Nanobody design against a Rhodobacterales tetratricopeptide repeat protein

Target sequence: MHDRLIAALDALEQGDWTAAHDIAQDDPSPEGAWMHAHLHRIEGDEGNAAYWYSRAGREKFPGTVEEEAAALRETASRAPSGPGG

Starting nanobody, numbered sequentially along the chain rather than by an antibody scheme: QVQLQESGGGLVQPGGSLRLSCAASGRDYSIILASWFRQAPGKEREFVATASRNGDYTFYADSVQGRFTVSRDNAKNTVYLQMNSLKPEDTAVYYCAIDVRDPGGRYETYWGQGTQVTVSS

Co-folded model of the target and the binder:
């Protein structure tokens, strides 16, 4: 269970980007980095988004911002594949 | 600093419509999300709707989905909430809030003072 990812997504869905960002930046996992990239994509900071996608071991998400949010929510609902970070 | 001014509230009959506006003024900050909240007497403030700068991320509370639409006019630094099919349960003070990034890279949230919406027969 990705508790921090869930909390960040919940904060974002409550309109609190700043809280979501605070949560994501404190999460060292690849999923935390992906959430962090997503948040910078939403704000339009392409440089920071690219940095955090790289930290997540990912390319920029190929779909829309809303499709990415759904993918993050799906990931948050799955059991981690190994020890969480 | 950023100042927010809500307008467009008032008294309306059930089934009616209102359009709220939230005008942001002050130095140019990068607006990240613009959101609407509401608070009914004796209740906690609750989230209503949010939109990103480009409108490519939006999210609505279940209670307003399909009835309310949030939109932005970035040239005017204004956020709108179109409220259709209003119900007595929508009666509340509506607050605008924005998350911004300043030129120094700091993130802040600013709130308006609120506008009253009353849905009553």
């Amino acid at each position: 269970m990705h508790d921090r990812l869930i909390a960040a997504l919940d904060a974002l869905e409550q309109g609190d980007w700043t809280a979501a960002h605070d949560i994501a930046q404190d999460d060292p996992s690849p999923e935390g980095a992906w959430m962090h990239a997503h948040l910078h994509r939403i704000e339009g900071d392409e440089g920071n988004a690219a940095y955090w996608y790289s930290r997540a071991g990912r390319e920029k998400f190929p779909g829309t911002v809303e499709e990415e949010a759904a993918a993050l929510r799906e990931t948050a609902s799955r059991a981690p594949s190994g020890p969480g970070g | 600093q950023v100042q927010l001014q809500e307008s467009g509230g008032g008294l309306v009959q059930p089934g009616g419509s209102l359009r709220l506006s939230c005008a942001a003024s002050g130095r140019d900050y990068s607006i990240i999300l613009a959101s609407w909240f509401r608070q009914a007497p004796g209740k906690e403030r609750e989230f209503v709707a949010t939109a990103s700068r480009n409108g490519d991320y939006t999210f609505y509370a279940d209670s307003v989905q399909g009835r309310f639409t949030v939109s932005r006019d970035n040239a005017k630094n204004t956020v709108y909430l179109q409220m259709n099919s209003l119900k007595p349960e929508d009666t509340a003070v509506y607050y605008c809030a924005i998350d911004v990034r300043d030129p120094g890279g700091r993130y802040e949230t600013y709130w308006g003072q609120g506008t009253q919406v009353t849905v009553s027969s």

All structures and binding effects described here were computed rather than measured, so however plausible, they remain predictions.

Trial 1. T58I/F59R changed two neighbors in the binder's CDR2, where T58 had hydrogen-bonded to target E66 and F59 had packed against target E13. In the model, the pair made the binder stickier toward the target, and the variant replaced the starting design as the incumbent. I58 only grazed E66, and R59 only grazed target E13, E66 and A69, so the contacts did not explain the gain. A positive charge near two glutamates may have helped, but neither mutation was tested alone.

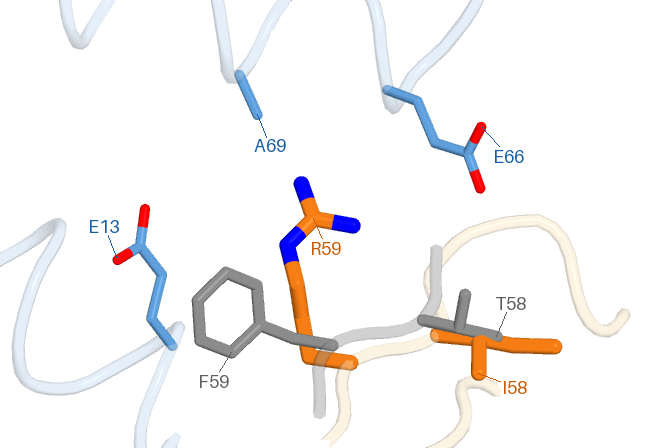
T58I/F59R beside target E13, E66 and A69, with old side chains in gray, new ones in orange and target residues in blue. Dashes in these pictures mark polar contacts in a single prediction; the text goes by what most predictions agree on, which may be fewer bonds.

Trial 2. S35F/D99S altered CDR1 and CDR3. Binder S35 had hydrogen-bonded to the backbone of target G15, while binder D99 had bonded to target W17 and T18 and sat near the like charge of target D16. In simulations of the complex, the variant was predicted to bind far less favorably than the incumbent and was dropped. No reliable binding arrangement emerged. The phenylalanine may have crowded G15, and the serine may have been too short to keep the bonds of D99.

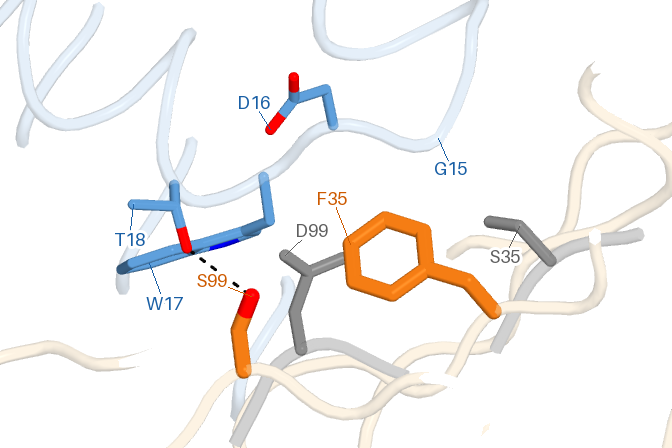
S35F/D99S with target G15, D16, W17 and T18.

Trial 3. R53T shortened a CDR2 residue that had hydrogen-bonded to the backbone of target E43. The variant was predicted to bind more strongly than the incumbent and took its place. T53 made no lasting contact with the target. Elsewhere, binder R59 gained a salt bridge to target E66, and binder D99 lost its bond to the backbone of target W17. The benefit was probably indirect, perhaps from letting the binder settle differently.

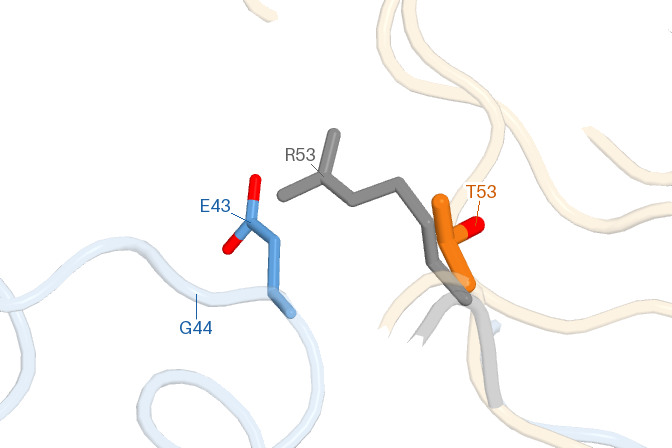
R53T near target E43 and G44.

Trial 4. D99N swapped an acid for its amide in CDR3. D99 had rested against target W17 and hydrogen-bonded to target T18, still close to the acidic target D16. The computed outcome, relative to the incumbent, was a gain, and N99 was carried forward. It bonded to the backbones of target G15, W17 and T18 and to the T18 side chain, and packed against both D16 and W17. Asparagine likely suited the site because it removed the repulsion, kept the shape and could donate a hydrogen bond to a backbone carbonyl.

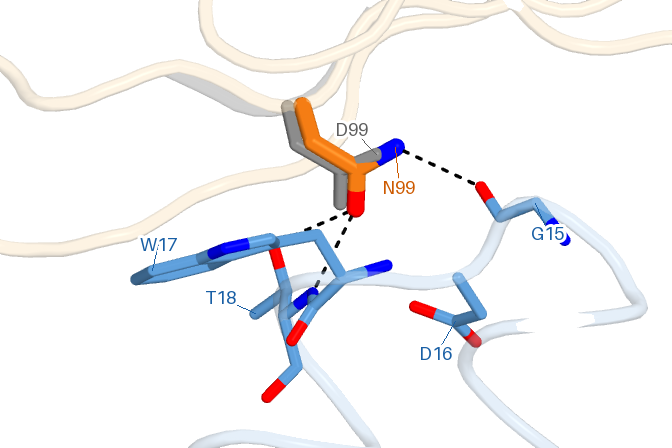
D99N among target G15, D16, W17 and T18.

Trial 5. I32F enlarged a CDR1 residue that had lain against target W17 and E43. The predicted affinity stayed about where it was, and I32 was retained. F32 touched the same two residues. Binder L33, S35 and T50 lost their contacts with target G15, while binder L33 reached target I42, F37 reached G15 and R59 bonded to the backbone of target L12. These gains and losses may have roughly canceled.

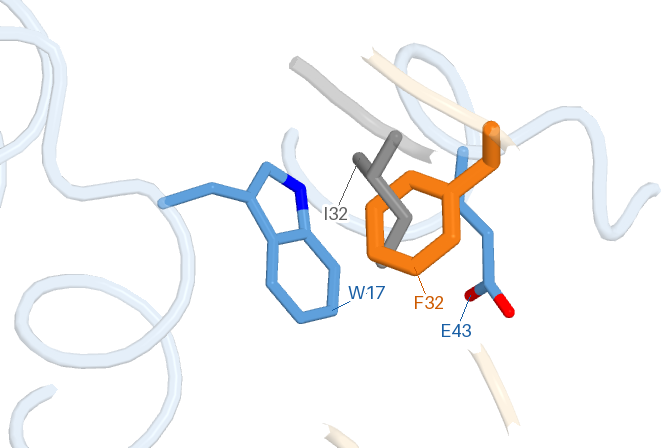
I32F against target W17 and E43.

Trial 6. T50L/N99D replaced the CDR2 threonine that had packed against target G15 and reverted the CDR3 asparagine that had bonded to target G15, W17 and T18. The computed binding call was a large loss, and the incumbent stood. The variant had no dependable docked position. Restoring the acid near target D16 presumably cost something, but the trial 3 design had docked with D99 and differed from this one only by T50L. That suggested leucine was too bulky beside G15.

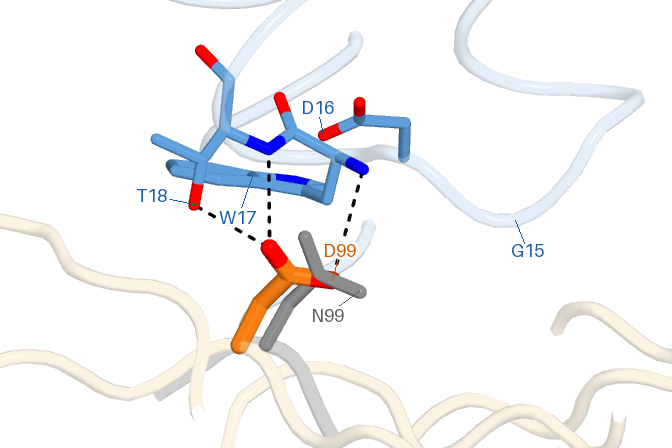
N99D with target G15, D16, W17 and T18.

Trial 7. S52Y/D56Y put two tyrosines into CDR2, where S52 had just brushed target I42 and D56 had packed against target V65. In the model, this left the binder far less sticky toward the target, and neither mutation was kept. The complex could not be modelled with confidence. Two large rings may have been more than this edge of the interface could hold, though either one might have been responsible.

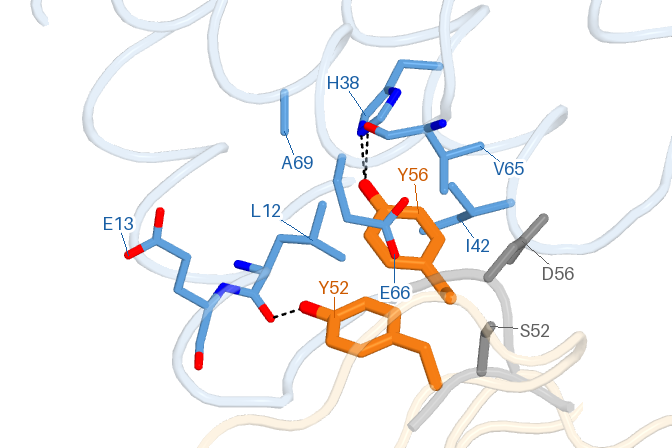
S52Y/D56Y near target L12, E13, H38, I42, V65 and E66.

Trial 8. D56K/R59S again changed CDR2. Binder D56 had touched target V65, and binder R59 had formed a salt bridge with target E66. In simulations, the variant was predicted to bind less favorably than the incumbent and was set aside. K56 hardly reached V65, while S59 packed against target E13 and bonded to its backbone. Losing the salt bridge and loosening the V65 contact were both plausible costs, and this trial could not separate them.

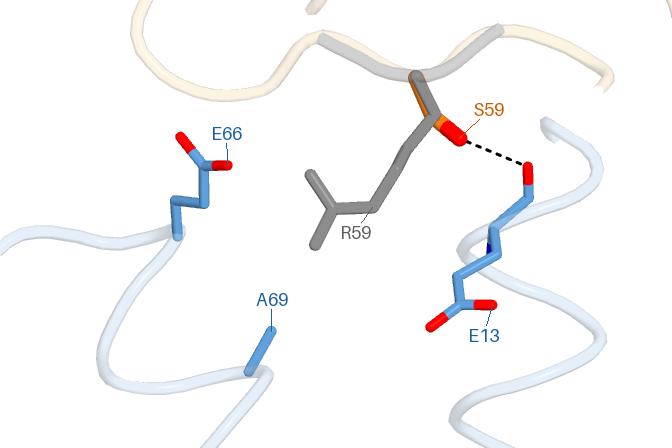
R59S beside target E13, E66 and A69.

Trial 9. I32L/Y107P changed a CDR1 residue that had contacted target W17 and E43 and a CDR3 residue that had lain against target W17, H21 and E43. The variant was predicted to bind much less strongly than the incumbent and was discarded. L32 kept the contacts of I32, but P107 reached only target W17 and T18. Binder T109 lost its hydrogen bond to T18, although binder R59 gained a salt bridge to target E13. Proline was the likelier cause, since it removed a broad ring and constrained the loop, but it was not tested alone.

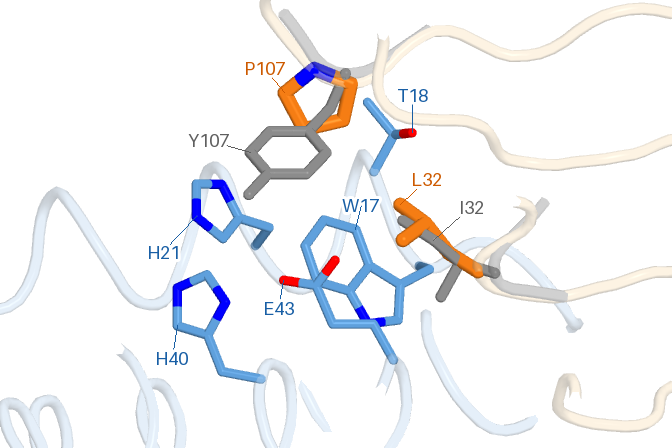
I32L/Y107P with target W17, T18, H21, H40 and E43.

Trial 10. D56N/Y57F made two conservative changes in CDR2. D56 had packed against target V65, and Y57 against target L12, I42 and V65. With the incumbent as the comparison, the modelled outcome was a gain, and both mutations were adopted. N56 hydrogen-bonded to the backbones of target R41 and I42 and packed against I42 and V65. F57 stayed on L12 and I42, and binder R59 gained packing and a salt bridge with target E13. An amide able to bond to backbone and a plain ring on a hydrophobic patch both made chemical sense, so the credit went to the pair.

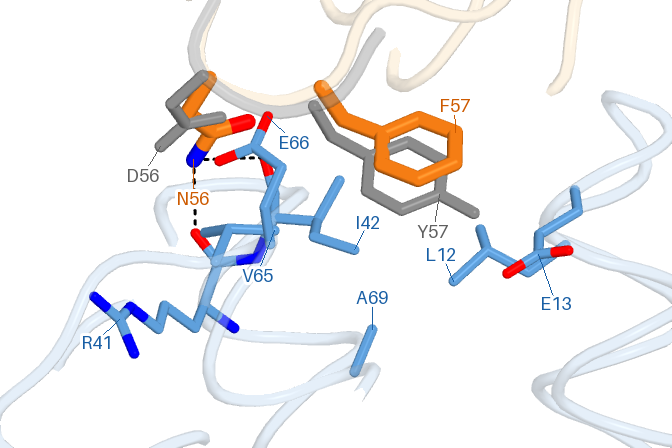
D56N/Y57F near target L12, E13, R41, I42 and V65.

Trial 11. L33V trimmed a CDR1 side chain that had rested on target G15 and W17. The computed affinity was essentially unchanged, and L33 stayed. V33 kept only W17, and binder N99 lost its contact with target D16 and its bond to the W17 backbone. Binder F57 gained target V65 and binder R101 formed a salt bridge with target D45, which may have offset those losses.

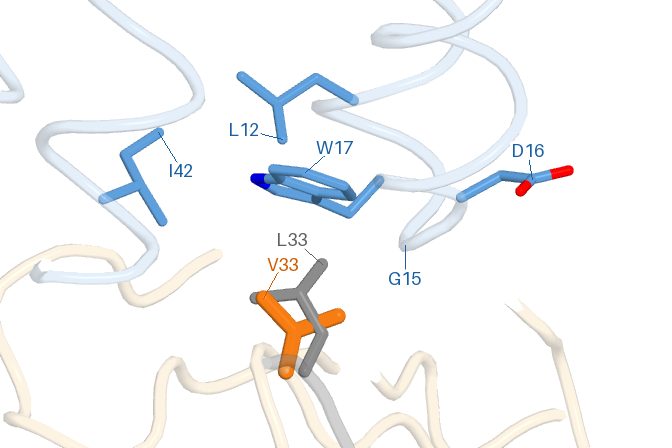
L33V with target L12, G15, D16, W17 and I42.

Trial 12. S35K lengthened the CDR1 serine that had hydrogen-bonded to the backbone of target G15. The predicted call was a large loss, and the mutation was rejected. K35 packed against G15 and made a salt bridge with target D16, but the serine's bond was gone. Binder F47 also left G15, and binder T109 lost its bond to target T18. The long side chain probably disturbed a close fit that one new charge pair could not make up for.

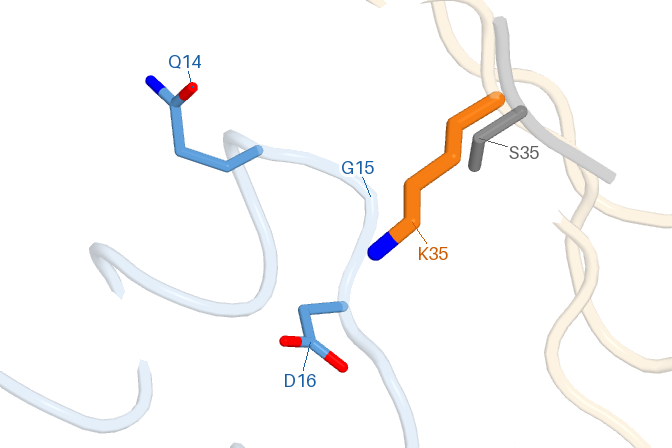
S35K beside target Q14, G15 and D16.

Trial 13. R101H changed a CDR3 residue that had made only slight contact with target E43. In the model, the binder became neither more nor less sticky to any clear degree, and R101 was kept. H101 hydrogen-bonded to E43, and binder F57 picked up a contact with target E13. The position seemed peripheral, where an extra hydrogen bond may do little more than replace one to water.

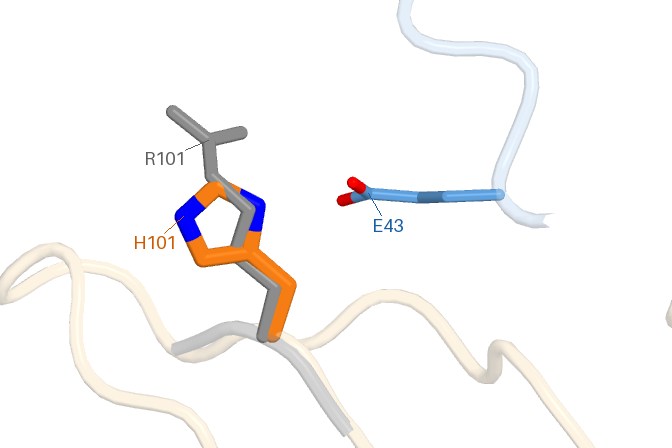
R101H next to target E43.

Trial 14. S35D placed an acid at the CDR1 position where serine had bonded to the backbone of target G15. In simulations, the variant was predicted to bind far less favorably than the incumbent, which remained in place. No trustworthy complex was obtained. Aspartate could not donate the serine's hydrogen bond and would have brought a negative charge near target D16. Together with the lysine result, this suggested a site that needs a small, neutral side chain.

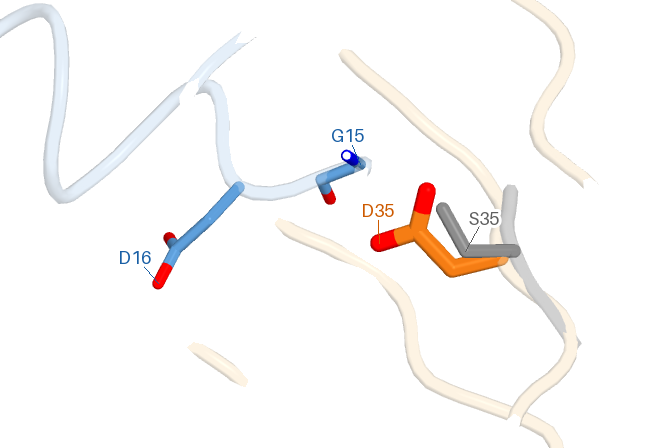
S35D laid onto the earlier design's pose, with target G15 and D16.

Trial 15. N99S shortened the CDR3 asparagine that had bonded to target G15, W17 and T18 and packed against target D16 and W17. The variant was predicted to bind less strongly than the incumbent and was not kept. S99 only skimmed W17 and T18. New contacts from binder R101 to target D45 and from binder Y107 to target E43 did not compensate. Being neutral was evidently not enough here, and the amide's reach and bonding probably mattered too.

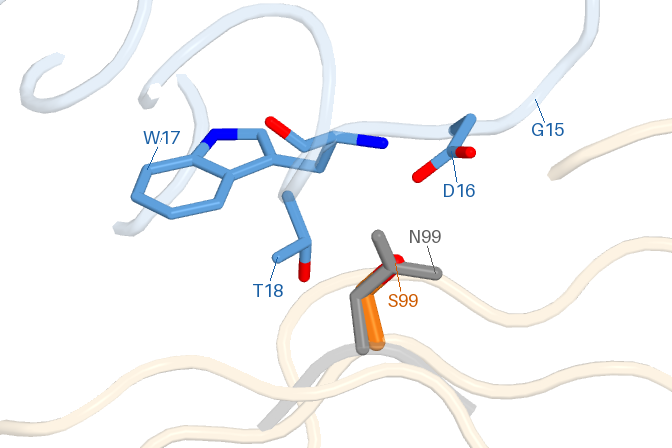
N99S with target G15, D16, W17 and T18.

Trial 16. N56R replaced the CDR2 asparagine that had bonded to the backbones of target R41 and I42 and packed against target I42 and V65. Against the incumbent, the computed outcome was a loss, and N56 was retained. R56 kept the V65 contact but gave up the backbone bonds and sat close to the like charge of R41. Both effects probably hurt, in keeping with the earlier loss for the variant carrying lysine here.

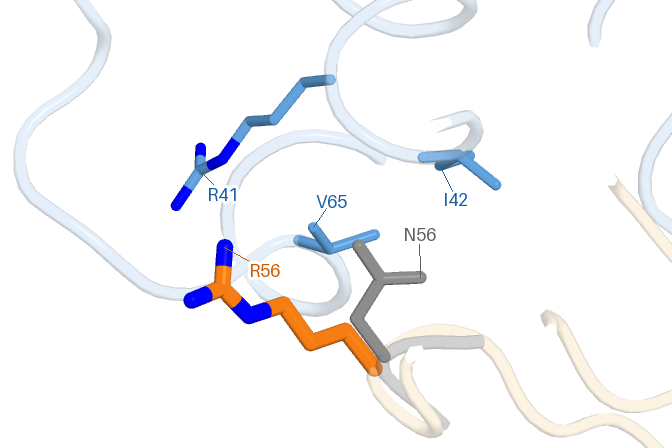
N56R near target R41, I42 and V65.

The best design overall came from trial 10 and carried R53T/D56N/Y57F/T58I/F59R/D99N. It was predicted to bind far better than the starting nanobody, and its interface was modelled with confidence.

Final sequence: QVQLQESGGGLVQPGGSLRLSCAASGRDYSIILASWFRQAPGKEREFVATASTNGNFIRYADSVQGRFTVSRDNAKNTVYLQMNSLKPEDTAVYYCAINVRDPGGRYETYWGQGTQVTVSS

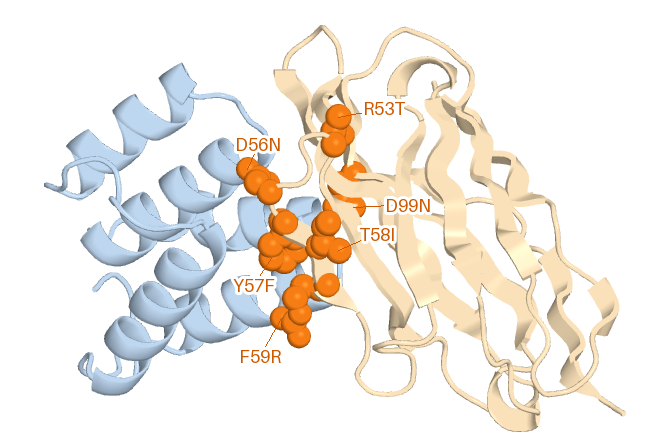
The whole final complex, with the target in pale blue, the binder in pale orange and side chains that differ from the start as orange spheres.

The predictions favored a close fit around the target's G15 and D16 loop and the adjoining helical residues W17 and T18. On the binder, that meant a small hydrogen-bond donor at 35, a compact threonine at 50 and a neutral amide at 99, supported by F47 on target G15 and T109 on target T18. Target W17 was covered by hydrophobic side chains at binder 32 and 33, both of which tolerated some change in size, and by the ring of Y107, which also reached target H21.

In CDR2, the models favored asparagine at 56 for the backbone of target R41 and I42, phenylalanine at 57 for target L12 and I42, and arginine at 59 near target E13 and E66, although each arrived as part of a pair. Threonine was preferred to arginine at 53 despite making no steady contact.

The predictions argued against bulk or charge at binder 35, leucine at 50, an acid or serine at 99 and a positive charge at 56. Less certainly, they also disfavored paired tyrosines at 52 and 56 and proline at 107. Compact, neutral side chains that bonded to the target's backbone generally fared best, and a new salt bridge did not make up for a disturbed fit.